# Side-chain swaps in a minibinder against NAD(+) synthase

Target sequence, from the glutamine-hydrolyzing NAD(+) synthase of Orbilia oligospora: MRRFVSVSLNQWAGDWIGNCDRIKESIRRSKAAGASLRVGPELEICGSDCLDSFFEDDLYLHSWEMLGCILADRECHDILLCIGMPVKHGGKRYNSKVFALDGKILLIAPQTVRWSDQNSRDSKYFSLWKKRGITEEYRLPDFLKKAHGTGFVPFGDSSISFLEGRVTLAPEFY

Starting minibinder, 79 residues: HNYSAKDSQKFLAEALDLIVDFIQNGGSTEDKDYEIDEETAKEFKSIALKNLEKLAPYFKTEVEKAALDVTIQILDKLF

The binder pairs a short strand with the target's Arg2 to Ser6. Its helix 1 lies against target Phe4, Leu37 and Phe99, and its helix 3 runs from target Pro154 toward Leu80. However plausible they look, the structures and binding effects here are computed predictions, not measurements.

Each design makes swaps in the baseline, the best binder so far.

## Helix 3 and the edge of the target's sheet

We begin with E38K/V63N. Binder Glu38 forms a salt bridge with target Arg2, while Val63 nestles among the target's Thr135, Glu136, Glu137, Phe152 and Pro154. This variant is predicted to bind far more weakly than the baseline. No reliable pose emerges. Either a positive charge beside arginine or a polar amide in valine's niche could be responsible.

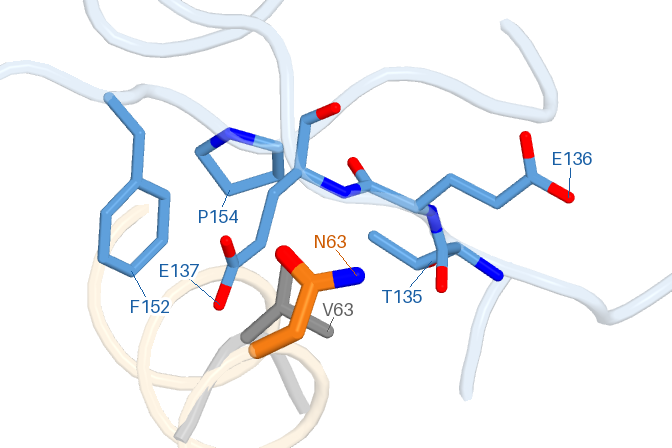
V63N laid onto the earlier pose near target Thr135, Phe152 and Pro154, with the old side chain gray, the new one orange and target residues blue. Each close-up shows one of several predicted models, with close polar atoms joined by dashes; the discussion ignores those that don't recur across predictions.

Consider A41T/V63I. Binder Ala41 only grazes target Arg2, and Val63 fills the same niche. The pair hurts predicted binding. Thr41 now rests on target Arg2, but Ile63 lacks valine's contacts with target Glu136 and Phe152, and binder Tyr34 stops packing against target Phe4. The niche may be too tight for isoleucine.

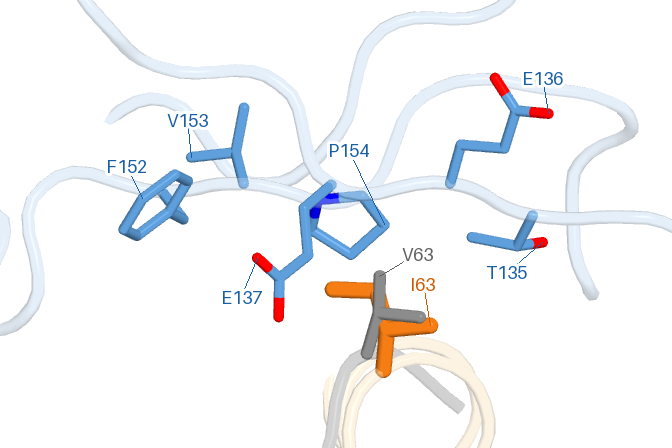
V63I among target Thr135, Glu137, Phe152 and Pro154.

F22I/V63N changes that valine along with binder Phe22, which covers target Phe4, Val5 and Ser6. With both swaps present, the binder's hold is expected to loosen sharply. Ile22 reaches only target Phe4, Asn63 trades its packing for a hydrogen bond to the backbone of target Thr135, and binder Ala67 leaves target Pro154. The new bond probably cannot repay the lost nonpolar contact.

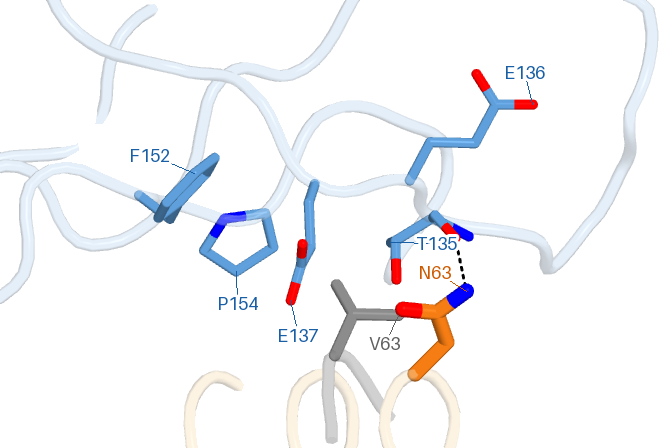
V63N beside target Thr135, Glu136 and Pro154.

Next is D31E/L78G. Binder Asp31 hydrogen-bonds to target Ser8, and Leu78 sits against target Phe4, Leu37 and Leu80. With these swaps in place, modelled engagement is far worse than the baseline's. The binder cannot be placed with confidence. Glycine would empty a hydrophobic pocket and may fray the helix end, though Glu31 could also contribute.

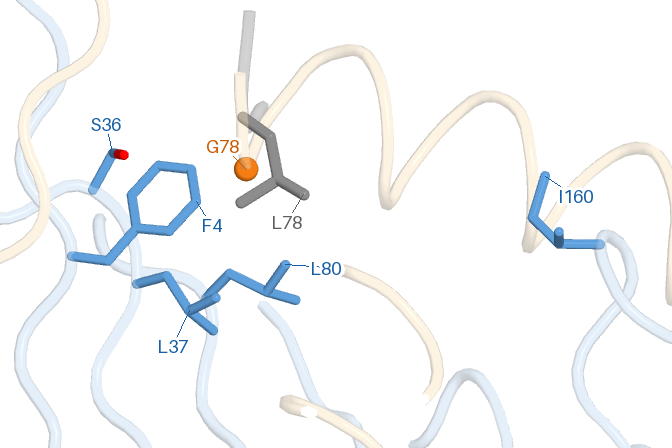
L78G facing target Phe4, Leu37 and Leu80.

## The binder's strand and the loop before it

In S28F/Y34D, binder Ser28 starts out brushing target Ser8, while Tyr34 meets target Phe4 through both backbone pairing and packing. The variant is expected to show much weaker binding. Phe28 finds target Glu42, Asp34 keeps only the backbone pairing, and the pose shifts, with binder Ile19 also leaving target Phe4. Uncovering that ring is a plausible cost.

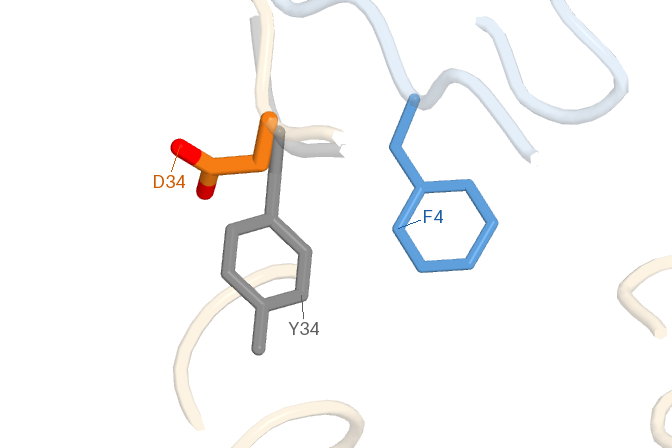
Y34D beside target Phe4.

Now take F22Y/D31I, which alters the binder's ring over target Phe4 to Ser6 and its aspartate bonded to target Ser8. It badly hurts predicted binding. There is no trustworthy pose to inspect, but the added hydroxyl may be hard to bury, and isoleucine's side chain cannot hydrogen-bond.

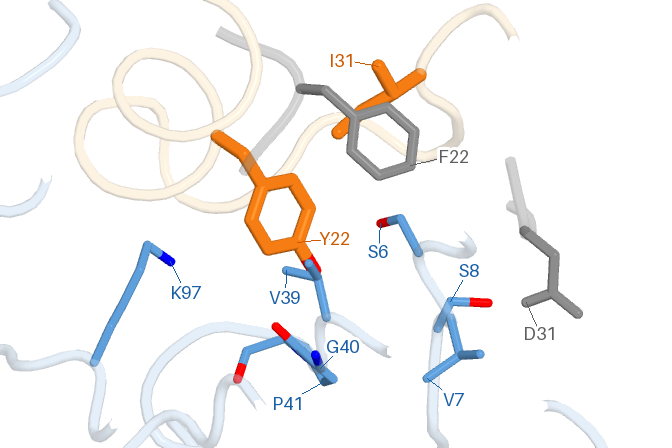
F22Y/D31I laid onto the earlier pose near target Ser6, Ser8 and Val39.

I36K/K77R replaces binder Ile36, which pairs with the backbone of target Arg2 and leans on Phe4, and binder Lys77, which bonds to the backbone of target Asp78 and lies along Ile79 and Leu101. Given both swaps, the modelled hold loosens greatly. The pose is unresolved. A charge beside target Phe4 seems unfavorable, and arginine's broader head may also fit poorly.

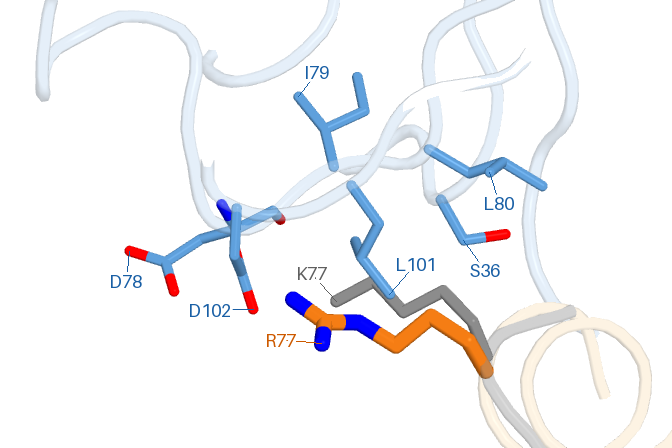
K77R near target Asp78, Ile79 and Leu101.

## Along the helices

L52Y/E64D changes binder Leu52 and Glu64, neither in steady contact with the target. With the pair in place, predicted engagement is worse than the baseline's. Tyr52 meets target Phe162, Asp64 skims target Thr135, and binder Gln9 and Ala13 reach target Phe173. These added contacts do not explain the decline.

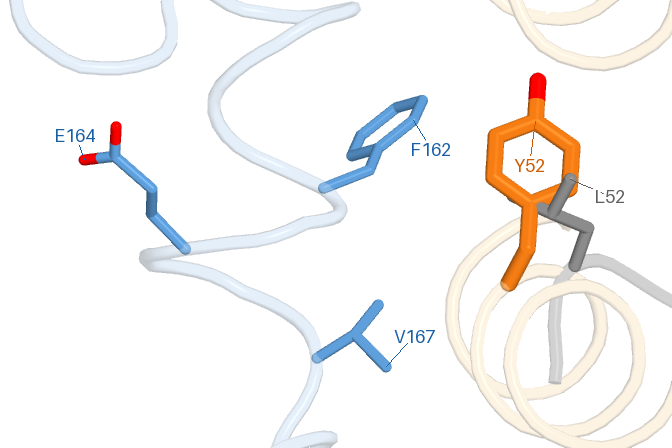
L52Y near target Phe162, Glu164 and Val167.

K77N/L78T alters binder neighbors that touch target Asp78, Ile79 and Leu101 on one side and the Phe4 pocket on the other. The variant is predicted to bind far more weakly. No dependable pose results; both shorter, polar side chains presumably cover this hydrophobic surface poorly.

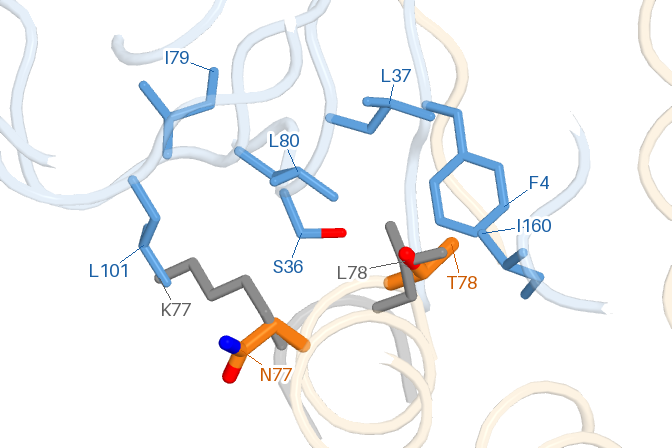
K77N/L78T laid onto the earlier pose by target Phe4, Leu37, Ile79 and Leu101.

Let's talk about E38V/E64W. Binder Glu38 pairs with target Arg2, while Glu64 has no lasting partner. The swaps severely hurt computed binding. The binder's placement is uncertain, so we cannot separate removing the salt bridge from adding a bulky tryptophan.

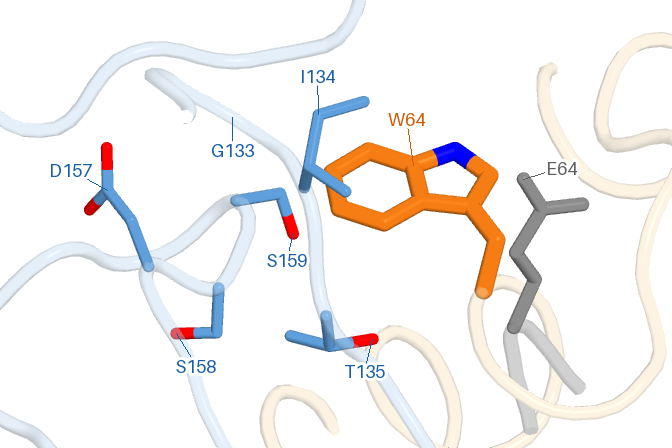
E64W near target Thr135, Asp157 and Ser159.

Q24F replaces binder Gln24, which only glances off target Lys97. Provided this swap is present, the binder's hold is expected to tighten. Phe24 settles against target Lys97 and Ala109, and binder Leu55 gains target Phe173. The ring likely covers nonpolar surface, including lysine's hydrocarbon stem, that glutamine leaves open. This design becomes the baseline.

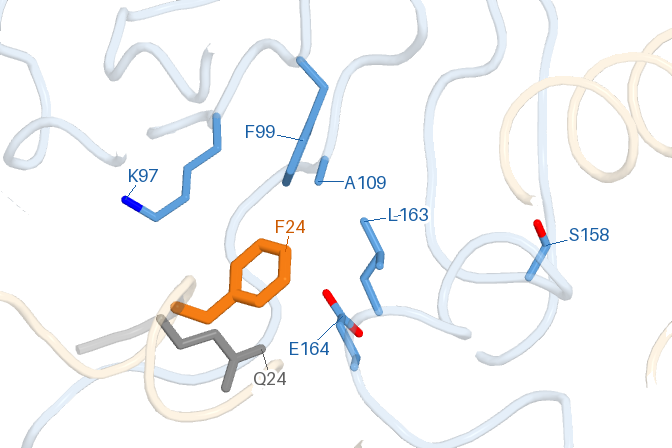
Q24F beside target Lys97, Phe99 and Ala109.

Next comes E30T/L78V. Binder Glu30 lightly contacts target Ser6 and Ser8, and Leu78 occupies the target's Phe4 pocket. With these swaps, modelled engagement is far worse. Thr30 remains peripheral. Val78 keeps target Phe4 and Leu37 and adds a backbone hydrogen bond to Ser36, but loses Leu80. This suggests that the pocket needs reach as well as hydrophobicity.

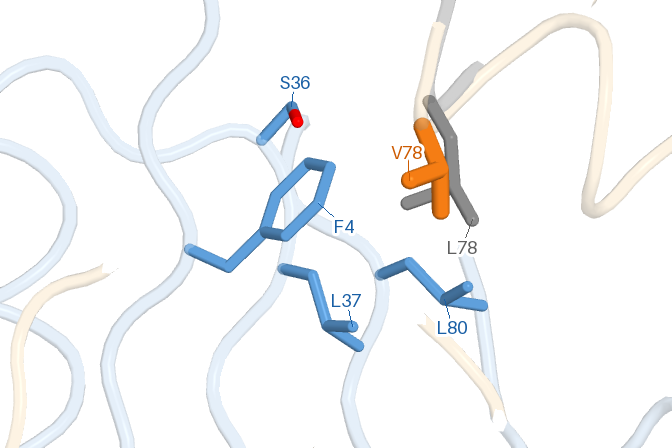
L78V among target Phe4, Ser36, Leu37 and Leu80.

## The periphery and the paired strands

S8E/N51Q changes binder Ser8 and Asn51, both without a steady target partner. The variant is predicted to bind more strongly than the baseline. Neither new residue gains a stable contact, and binder Asp31 loses a hydrogen bond to target Ser8, so contacts offer no explanation. Glutamate and glutamine favor helices more than the residues they replace, which might steady the fold. Both swaps carry forward.

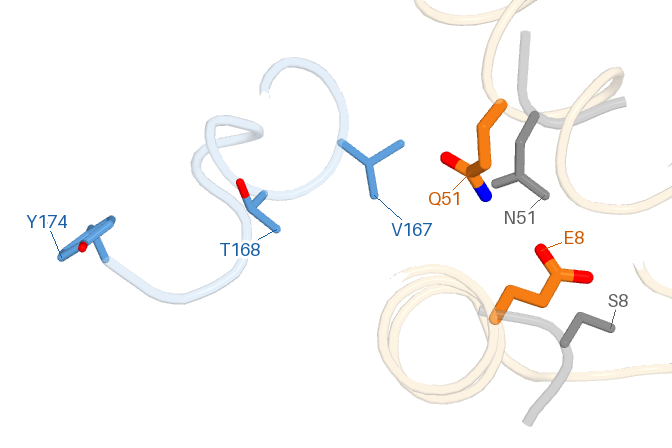
S8E/N51Q with target Val167, Thr168 and Tyr174.

Turn to D33T/E35D. Binder Asp33 and Glu35 both form salt bridges with target Arg3, and Glu35 also lies against it. The pair helps predicted binding. Thr33 now packs against target Arg3, while Asp35 keeps the salt bridge and touches target Met1. Binder Ile23 exchanges target Phe99 for Leu37. Threonine suits strands, and one acid may be enough for this arginine. Both swaps join the baseline.

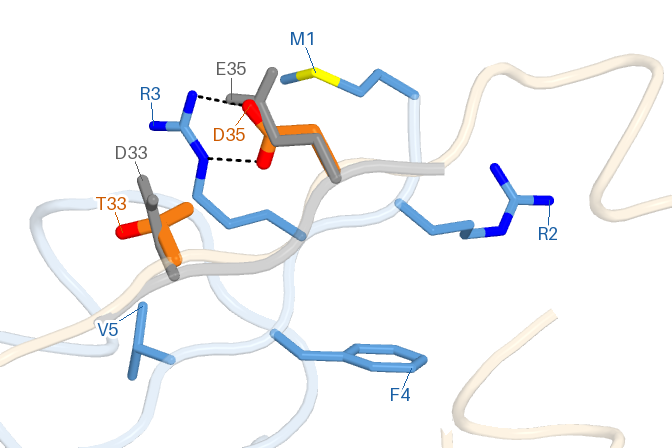
D33T/E35D across from target Met1, Arg3 and Val5.

In K32E/Y58M, the outgoing binder Lys32 pairs by its backbone with target Ser6, and Tyr58 rests on target Phe173. With both swaps present, the predicted hold stays about the same. Glu32 retains the pairing, Met58 merely brushes target Thr168, and binder Phe24 loses a contact with target Trp115. Neither old side chain appears essential, although opposing effects could cancel. The baseline is unchanged.

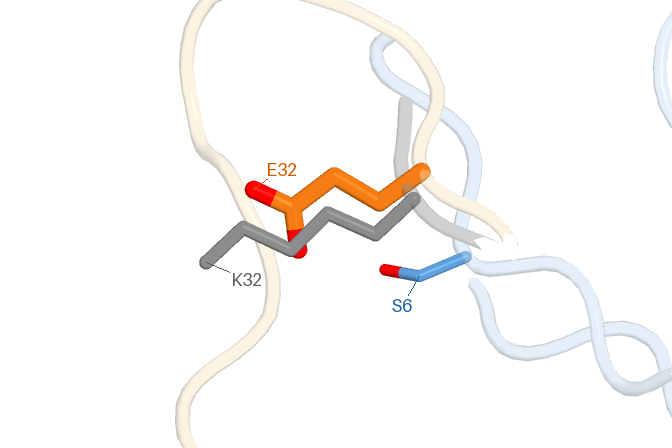
K32E opposite target Ser6.

## The packing faces of helices 1 and 3

I23A shortens binder Ile23, which lies against target Leu37. With alanine in place, computed engagement is worse than the baseline's. Ala23 touches target Phe99 instead, and binder Phe22 takes over Leu37. Among other shifts, binder Phe24 leaves target Trp115 and binder Leu52 leaves target Phe162. Isoleucine's bulk probably helps seat the helix.

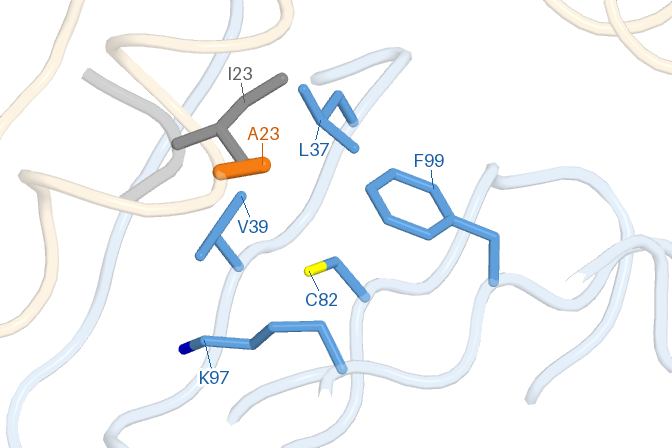
I23A near target Leu37, Lys97 and Phe99.

L16Y enlarges binder Leu16, which contacts target Leu163 and Glu164. The variant is expected to show weaker binding. Tyr16 keeps both and adds target Ile160. Binder Asn25 gains a hydrogen bond to target Trp115, but Phe24 loses its packing there, and binder Leu78 parts from target Ser36. The larger ring may nudge other side chains out of place.

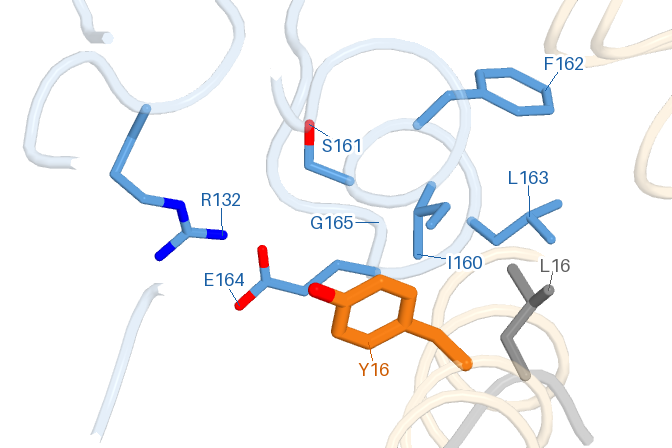
L16Y beside target Ile160, Leu163 and Glu164.

Consider V63Q, a lone swap of the binder valine lodged between target Thr135 to Glu137, Phe152 and Pro154. It greatly hurts predicted binding. Gln63 retains only target Thr135, through packing and a backbone hydrogen bond, and binder Ala67 loses target Pro154. Together with the asparagine and isoleucine designs, this points to a niche suited to a compact, nonpolar side chain.

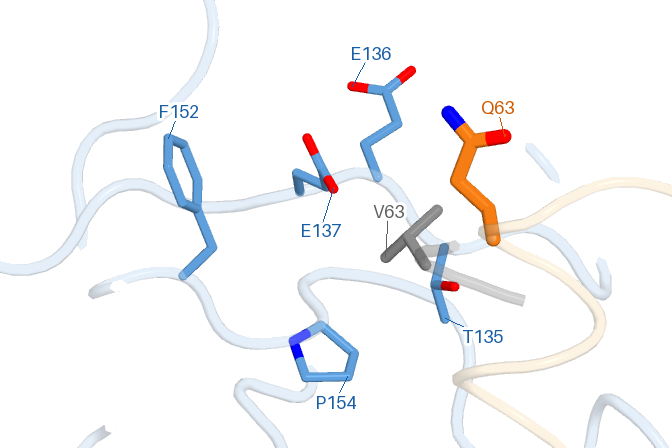
V63Q by target Thr135, Phe152 and Pro154.

## The whole interface

The best design carries S8E/Q24F/D33T/E35D/N51Q. It is predicted to bind far better than the starting design, and its interface is modelled with confidence.

Its sequence: HNYSAKDEQKFLAEALDLIVDFIFNGGSTEDKTYDIDEETAKEFKSIALKQLEKLAPYFKTEVEKAALDVTIQILDKLF

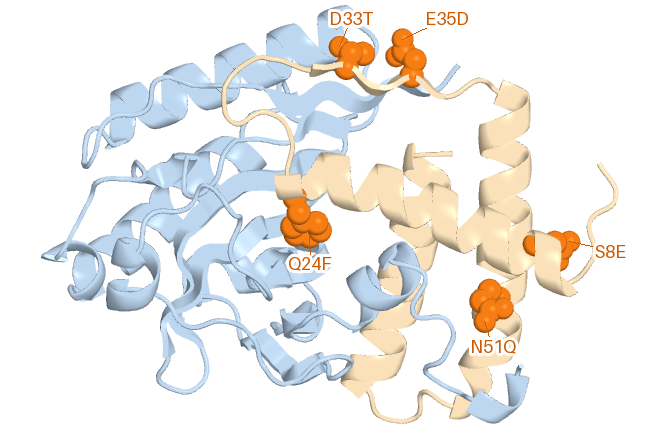
The whole final complex, with the target pale blue, the binder pale orange and the side chains that differ from the start as orange spheres.

The predictions favor a binder that pairs with the target's N-terminal strand and surrounds target Phe4 with hydrophobic side chains, here binder Ile19, Phe22, Tyr34, Ile36, Leu78 and Phe79. Along the binder's strand, they prefer Thr33 together with Asp35 opposite target Arg3.

Single swaps give the clearest guidance: an aromatic ring at binder position 24, which ends up against target Lys97, Trp115 and Ile160, valine over glutamine at 63, isoleucine over alanine at 23, and leucine over tyrosine at 16. Paired swaps suggest keeping a full-length leucine at 78 and phenylalanine at 22, and adopting Glu8 with Gln51 outside the contact surface.

The predictions disfavor polar or charged replacements at the hydrophobic anchors, shortened side chains in filled pockets, and extra bulk where the fit is already close.